# Designing a nanobody against an HPt domain-containing protein

The target was an HPt domain-containing protein from Flavobacteriales: MEMHPRFDQYDAIFGDDPQAYQEFLEALEATLIKSKRNLLEAAAAQDWNVISATRHSLKPTMTLLGAEPVNDLLHQWRPSMSALDPSALDAMLSLVLDAIADKKAKTA

The starting nanobody, numbered sequentially along its chain, was: EVQLVESGGGLVQAGGSLRLFCAASGFTFSDANIAWLRQAPGKRREWVALIDPGGITIYADSVKDRFTISRDNAKNTVSLQMNSLKPEDTAIYFCARATPSRPALWGQGTQVTVSS

The predicted pose of the binder on its target:
């Protein structure tokens, strides 16, 4: 599954101010790290309310970033746990975070 | 016809509060990143806050814990609650819409003046 995260929506807001863009990308990165942690902890605790709420809030963010494979994986996270794969989620979200880090380096 | 209109600006004493509104016509906020930026005279435009369509909120360090961005989908507005205002917050405040593959849409701005 291949992802090509996109940042053109943020380029439109911050593209002529690299310092502000760096601050924004750091804040976005921190927010996604917390969401990943919450999902992995909720999966371990079988807290389906937290899983569902976090999936709901992440879906449009992942769509705008071009990270639909994350949404596809989370769609399979059900109480039966037959499709639950925390390692795959960790890997996919880490790829999005790596793209944000790369964008931060190129914006500097 | 797609348009953003800011409102709620005014004069306020330091330590006070003010709530700004950004109203959309011709599109819905549920599909877009909405940001607040500000520009004081003689200074570069400064990022303030963003709310994404998933409800994730992100704030500049200078306003964190004092400002709150929120979205009201029923009214098709985004608001910025500004508490503990300082003279340094004096600026014209703009809202902007950002979506992939389209130019950013900007409002005309609303003046906030914080007196000491």
């Amino acid at each position: 599954m291949e992802m090509h995260p996109r940042f053109d929506q943020y380029d439109a807001i911050f593209g002529d101010d690299p310092q502000a863009y760096q601050e924004f990308l750091e804040a976005l990165e921190a927010t996604l790290i917390k969401s990943k942690r919450n999902l992995l902890e909720a999966a371990a605790a079988q807290d389906w309310n937290v899983i569902s709420a976090t999936r709901h809030s992440l879906k449009p963010t992942m769509t705008l970033l071009g990270a639909e494979p994350v949404n596809d994986l989370l769609h399979q996270w059900r109480p039966s746990m037959s499709a639950l794969d925390p390692s795959a989620l960790d890997a996919m979200l880490s790829l999005v975070l790596d793209a944000i880090a790369d964008k931060k380096a190129k914006t500097a | 016809e797609v348009q953003l209109v800011e409102s709620g600006g005014g004069l306020v004493q330091a330590g006070g509060s003010l709530r700004l509104f950004c109203a959309a016509s011709g599109f819905t906020f549920s599909d877009a990143n909405i940001a607040w930026l500000r520009q004081a005279p003689g200074k570069r435009r400064e990022w303030v806050a963003l709310i994404d369509p998933g409800g994730i909120t992100i704030y500049a360090d200078s306003v964190k814990d004092r400002f709150t961005i929120s979205r009201d989908n029923a009214k098709n507005t985004v608001s910025l609650q500004m508490n503990s205002l300082k003279p340094e917050d004096t600026a014209i405040y703009f809202c902007a819409r950002a979506t992939p593959s389209r130019p950013a849409l900007w409002g005309q701005g609303t003046q906030v003046t914080v007196s000491s």

All structures and binding outcomes here were computed, and none was checked by experiment.

## 1. P100S and P103I

Against the starting design, the CDR3 variant P100S/P103I won on predicted affinity and was carried forward. P100 had rested against target R6, Q9 and L64, whereas serine made only light contact, and I103 just reached target A12. The benefit may have been indirect: removing the prolines could have freed the loop, whose R102 now formed salt bridges with target D8 and D11.

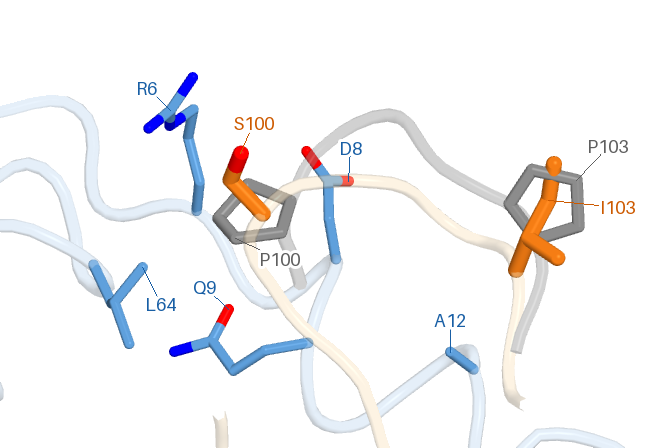
P100S and P103I near target R6, D8, Q9, A12 and L64, with old side chains gray, new ones orange and target residues blue. These views use one predicted model apiece and draw its polar contacts as dashes; a bond that most other predictions lack is treated as absent in the text.

## 2. I58L

The CDR2 variant I58L looked, in the model, like a far worse binder than the best design so far and was dropped. Leucine covered the same largely hydrophobic patch as isoleucine: target F24, A27, L28 and T31. Binder R102 lost its salt bridge to target D8, but the local contacts did not explain the decline.

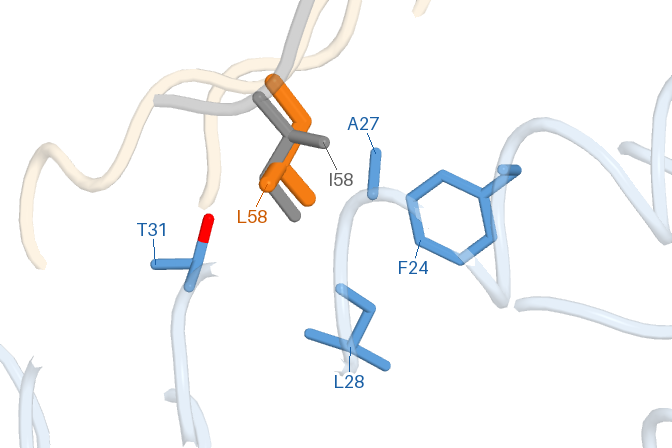
I58L beside target F24, A27, L28 and T31.

## 3. L50F and I58L

Together, L50F and I58L in CDR2 were predicted to favor complex formation, and both were kept. F50 retained leucine's contacts with target Y10 and F24 but not F14, while L58 covered its usual patch. Framework R45 gained a salt bridge to target D17, and R102 lost its bridge to D11. Since I58L alone had fared badly, the improvement pointed to phenylalanine, whose ring may have fitted its aromatic neighbors better.

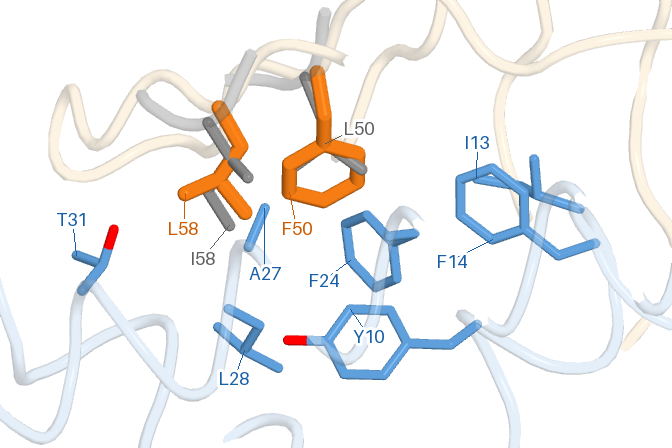
L50F and I58L among target Y10, F14, F24, A27, L28 and T31.

## 4. I56Q

Against the best design so far, the CDR2 variant I56Q lost heavily on predicted affinity. Isoleucine had lain against target S57. With glutamine, the nanobody could not be placed reliably, suggesting that this position needed a compact, nonpolar side chain.

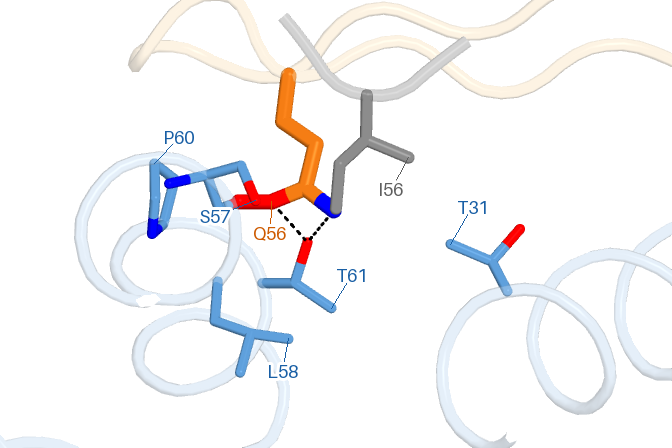
I56Q near target T31, S57, P60 and T61.

## 5. N33E

The CDR1 variant N33E looked like a better binder in the prediction and became the best design so far. Asparagine had hydrogen-bonded to target Q9, whereas the longer glutamate lay against target L64, perhaps using its methylene groups. Binder R102 lost its salt bridge to target D8, so that bridge was evidently dispensable here.

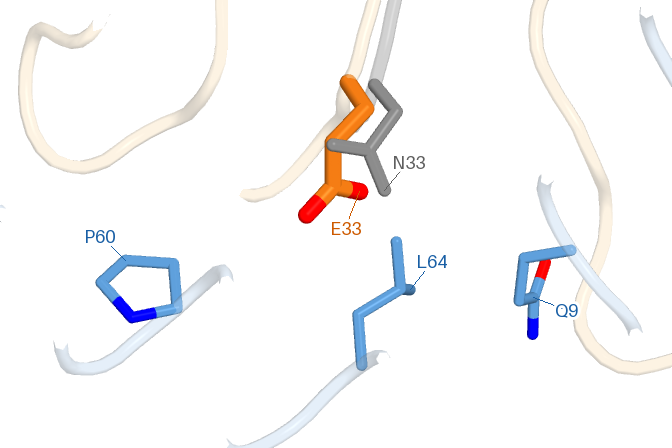
N33E near target Q9, P60 and L64.

## 6. A98P and R102N

The CDR3 mutations A98P and R102N were computed to favor complex formation, and both were adopted. Proline kept alanine's contacts with target Q9 and I13 and may have stiffened the loop. R102 had only grazed target A12, while N102 settled against D8. Binder D52 also gained contact with target P60. The two mutations' contributions could not be separated.

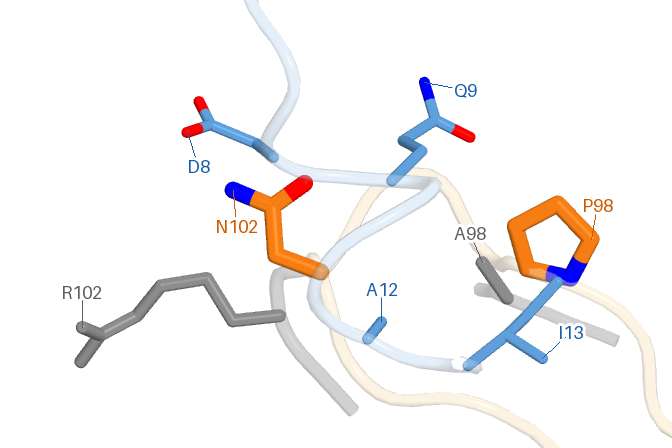
A98P and R102N beside target D8, Q9, A12 and I13.

## 7. E33L and L58N

Against the best design so far, the variant with E33L in CDR1 and L58N in CDR2 lost badly on predicted affinity. No dependable binding geometry emerged. Putting polar asparagine on the hydrophobic patch around target F24 and L28 was a plausible cause, although replacing the glutamate next to target L64 could also have mattered.

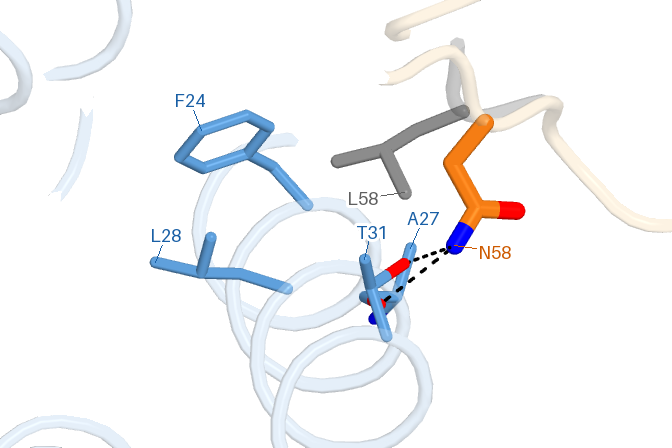
L58N beside target F24, A27, L28 and T31.

## 8. E33S and F50L

The variant with E33S in CDR1 and F50L in CDR2 looked like a much worse binder in the model. The short serine hardly reached target L64, and L50 contacted target F14 and F24 but not Y10. Binder R45 and D52 also lost their packing against target D17 and P60, respectively. Either smaller side chain may have loosened the fit.

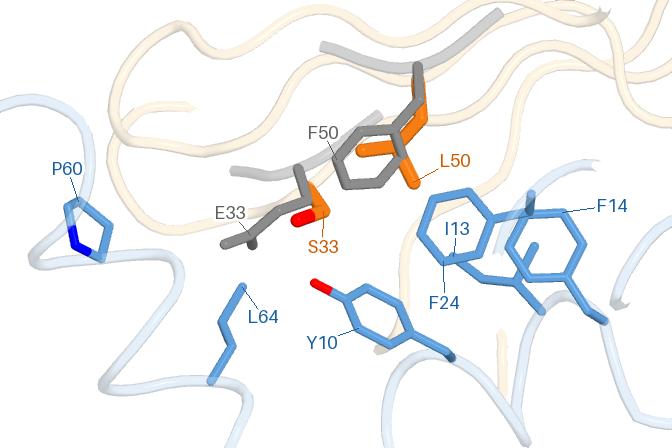
E33S and F50L near target Y10, F14, F24 and L64.

## 9. A35V and I103W

A35V in CDR1 with I103W in CDR3 was predicted to strongly disfavor complex formation. The added bulk bought no packing: V35 still only brushed target I13 and F14, as W103 did target A12. Framework L37 lost target F14, and R45 switched its salt bridge from target D17 to D16 as R44 took over D17. The larger residues may have disturbed the neighboring framework contacts.

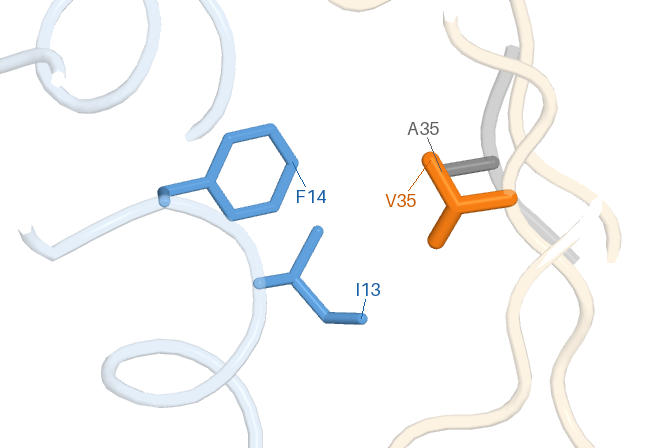
A35V beside target I13 and F14.

## 10. E33A

Against the best design so far, the CDR1 variant E33A lost by a wide margin on predicted affinity. Alanine kept only faint contact with target L64, and the nanobody shifted. Despite new contacts with target I13 and D17, framework L37 lost its packing against target F14, R44 its hydrogen bond to Q19, and R45 its packing against D17. This single mutation suggested that glutamate helped set the whole binder's position.

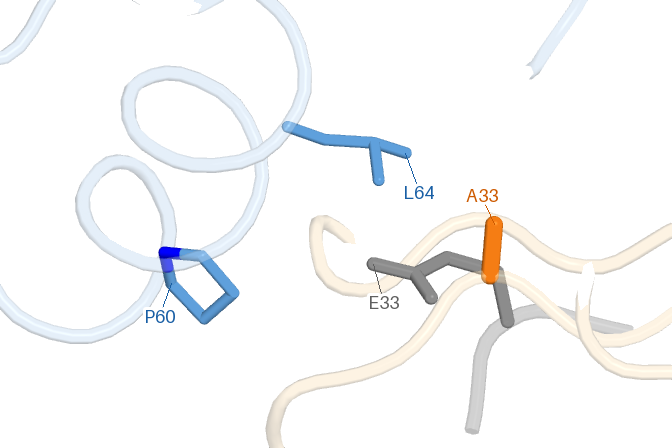
E33A near target P60 and L64.

## 11. Y59R

The CDR2 variant Y59R looked like neither a better nor a worse binder in the prediction, and Y59 was retained. Tyrosine had only skimmed target A27, and arginine found no lasting partner, consistent with a peripheral position. A close approach between the like charges of binder D61 and target E23 disappeared without evident benefit.

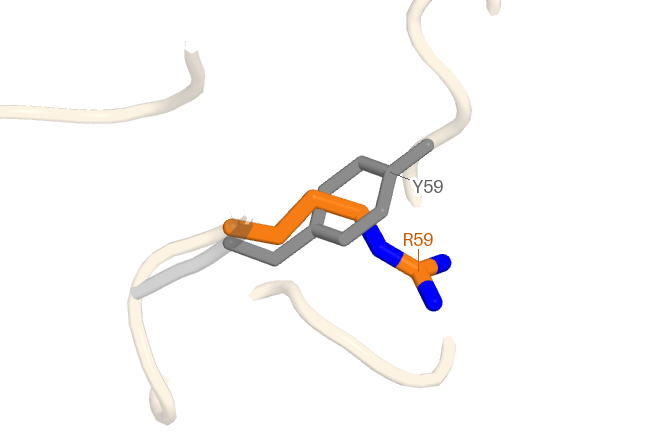
Y59R, with no target residue close enough to be drawn.

## 12. P98L and N102V

The CDR3 mutations P98L and N102V were computed to weigh heavily against complex formation. Leucine added target Y10 and L64 to proline's contacts, while valine left target D8 and only grazed Q9. The nanobody shifted, and E33 gained hydrogen bonds to target Y10 and T61, but the framework contacts lost with E33A were lost again. The new contacts apparently did not compensate for the displacement.

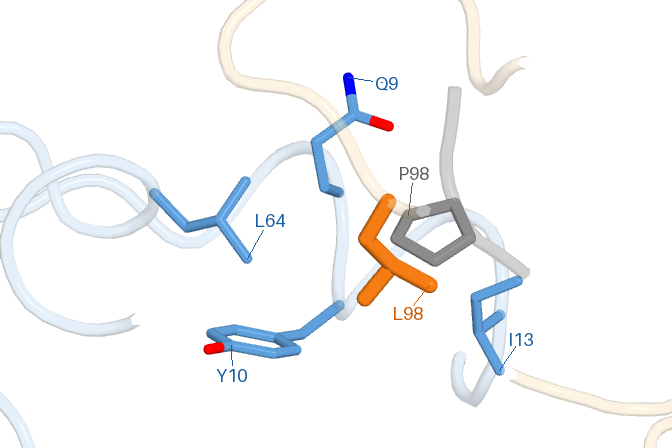
P98L among target Q9, Y10, I13 and L64.

## 13. E33A and N102R

Against the best design so far, the variant with E33A in CDR1 and N102R in CDR3 fell far behind on predicted affinity. Alanine again scarcely reached target L64, and arginine gave up the contact with target D8 without recovering its earlier salt bridges. The same framework contacts with target F14, Q19 and D17 disappeared, so E33A alone could have accounted for the result.

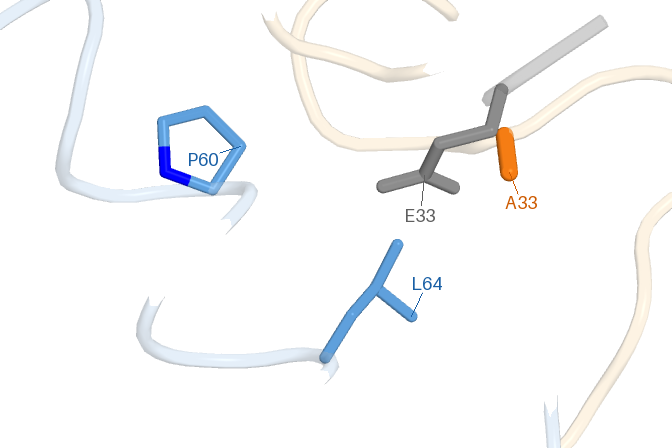
E33A near target P60 and L64.

## 14. G54A and Y59W

The CDR2 variant G54A/Y59W looked like a far poorer binder in the model, which gave it no reliable placement. G54 had sat lightly against target H56, S57 and P60, where a methyl group might have crowded the surface or strained the loop. Position 59 had tolerated arginine, but bulky tryptophan could not be ruled out as the cause.

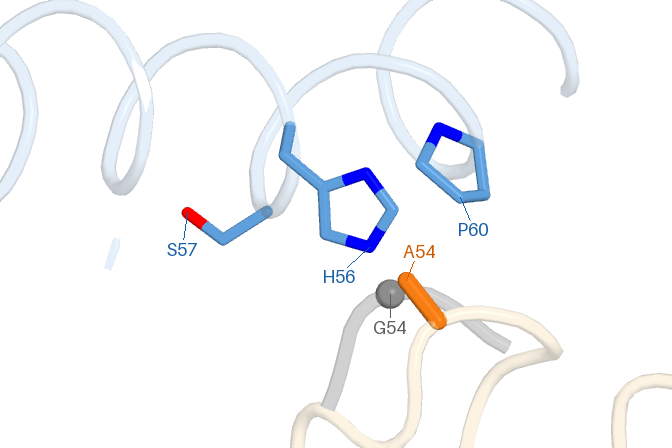
G54A near target H56, S57 and P60.

## 15. R97F and N102D

R97F and N102D in CDR3 were predicted to markedly disfavor complex formation. F97 lost arginine's slight contact with target I13, and D102 placed a negative charge beside target D8, where neutral asparagine had fitted. Repulsion was a plausible contributor. Binder W106 also lost contact with target I13, and D52 with target P60.

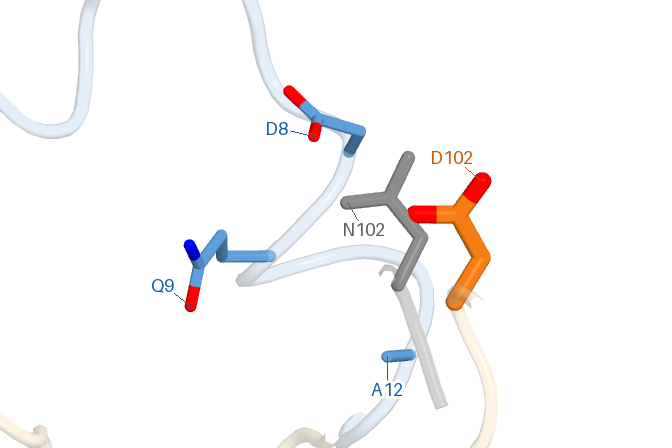
N102D beside target D8, Q9 and A12.

## 16. E33Q and F50I

Against the best design so far, the variant with E33Q in CDR1 and F50I in CDR2 lost substantially on predicted affinity. Glutamine kept target L64 and added Y10, while I50 traded Y10 for F14. The nanobody shifted, again losing framework contacts with target F14, Q19 and D17. Reaching L64 was therefore insufficient, and the missing charge or the missing ring may have been responsible.

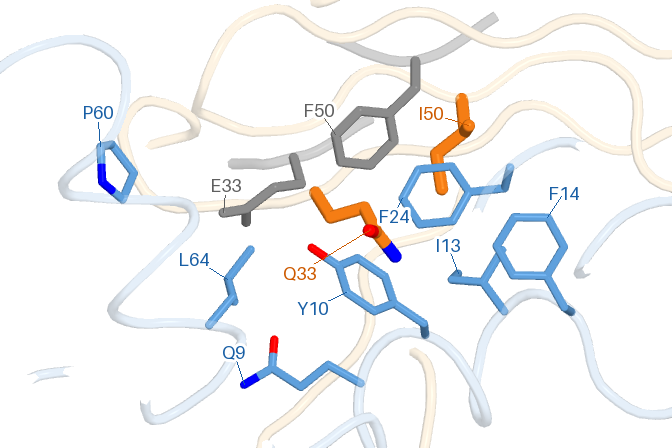
E33Q and F50I among target Y10, F14, F24 and L64.

## 17. D52I and L58H

The CDR2 variant D52I/L58H looked like a much weaker binder in the prediction, and its position on the target was uncertain. Isoleucine's side chain could not reproduce the hydrogen bond from D52 to target T61, and histidine brought a polar ring to the hydrophobic patch around target F24 and L28. Either mismatch might have sufficed.

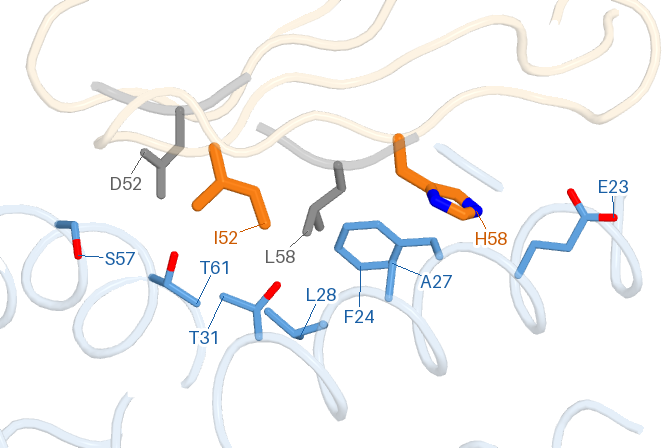
D52I and L58H near target F24, A27, L28, T31 and T61.

## The final design

The best design overall was variant 6, carrying N33E, L50F, I58L, A98P, P100S, R102N and P103I. It had a confidently modelled interface and was predicted to bind far better than the start.

Its sequence was: EVQLVESGGGLVQAGGSLRLFCAASGFTFSDAEIAWLRQAPGKRREWVAFIDPGGITLYADSVKDRFTISRDNAKNTVSLQMNSLKPEDTAIYFCARPTSSNIALWGQGTQVTVSS

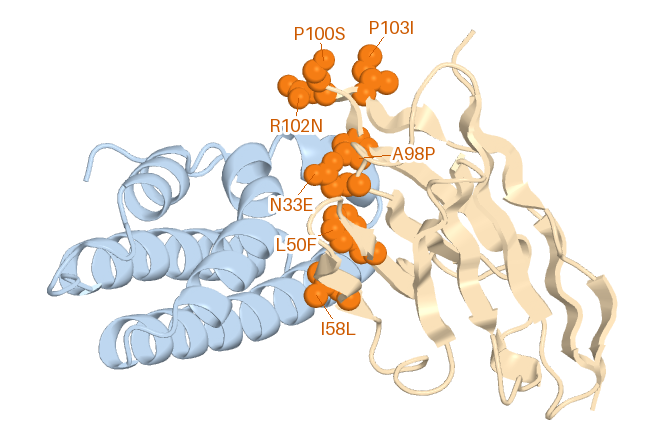
The final complex, with the target pale blue, the binder pale orange and side chains that differ from the start as orange spheres.

## What the target wanted from a binder

The predictions favored nonpolar cover for the target's helical face. Binder W47, F50 and L58 surrounded target F24, with F50 also reaching Y10 and I56 lying against T31. Leucine at position 58 succeeded only alongside F50. Binder L37 met target F14, while P98, A104 and W106 gathered around target I13.

Around this core, the predictions favored glutamate at binder position 33 beside target L64, aspartate at 52 bonding to T61, and neutral asparagine at 102 beside D8. Framework R44 and R45 engaged target Q19 and D17, contacts that repeatedly vanished in poorer variants.

The clearest changes to avoid were alanine at binder position 33 and glutamine at 56. Paired mutations also argued, less directly, against polar residues at 58, aliphatic residues at 50, a negative charge at 102 and extra bulk at 35, 54, 98 or 103. Overall, the predictions favored side chains that preserved the fit of the framework and loops together over those that merely added local contacts.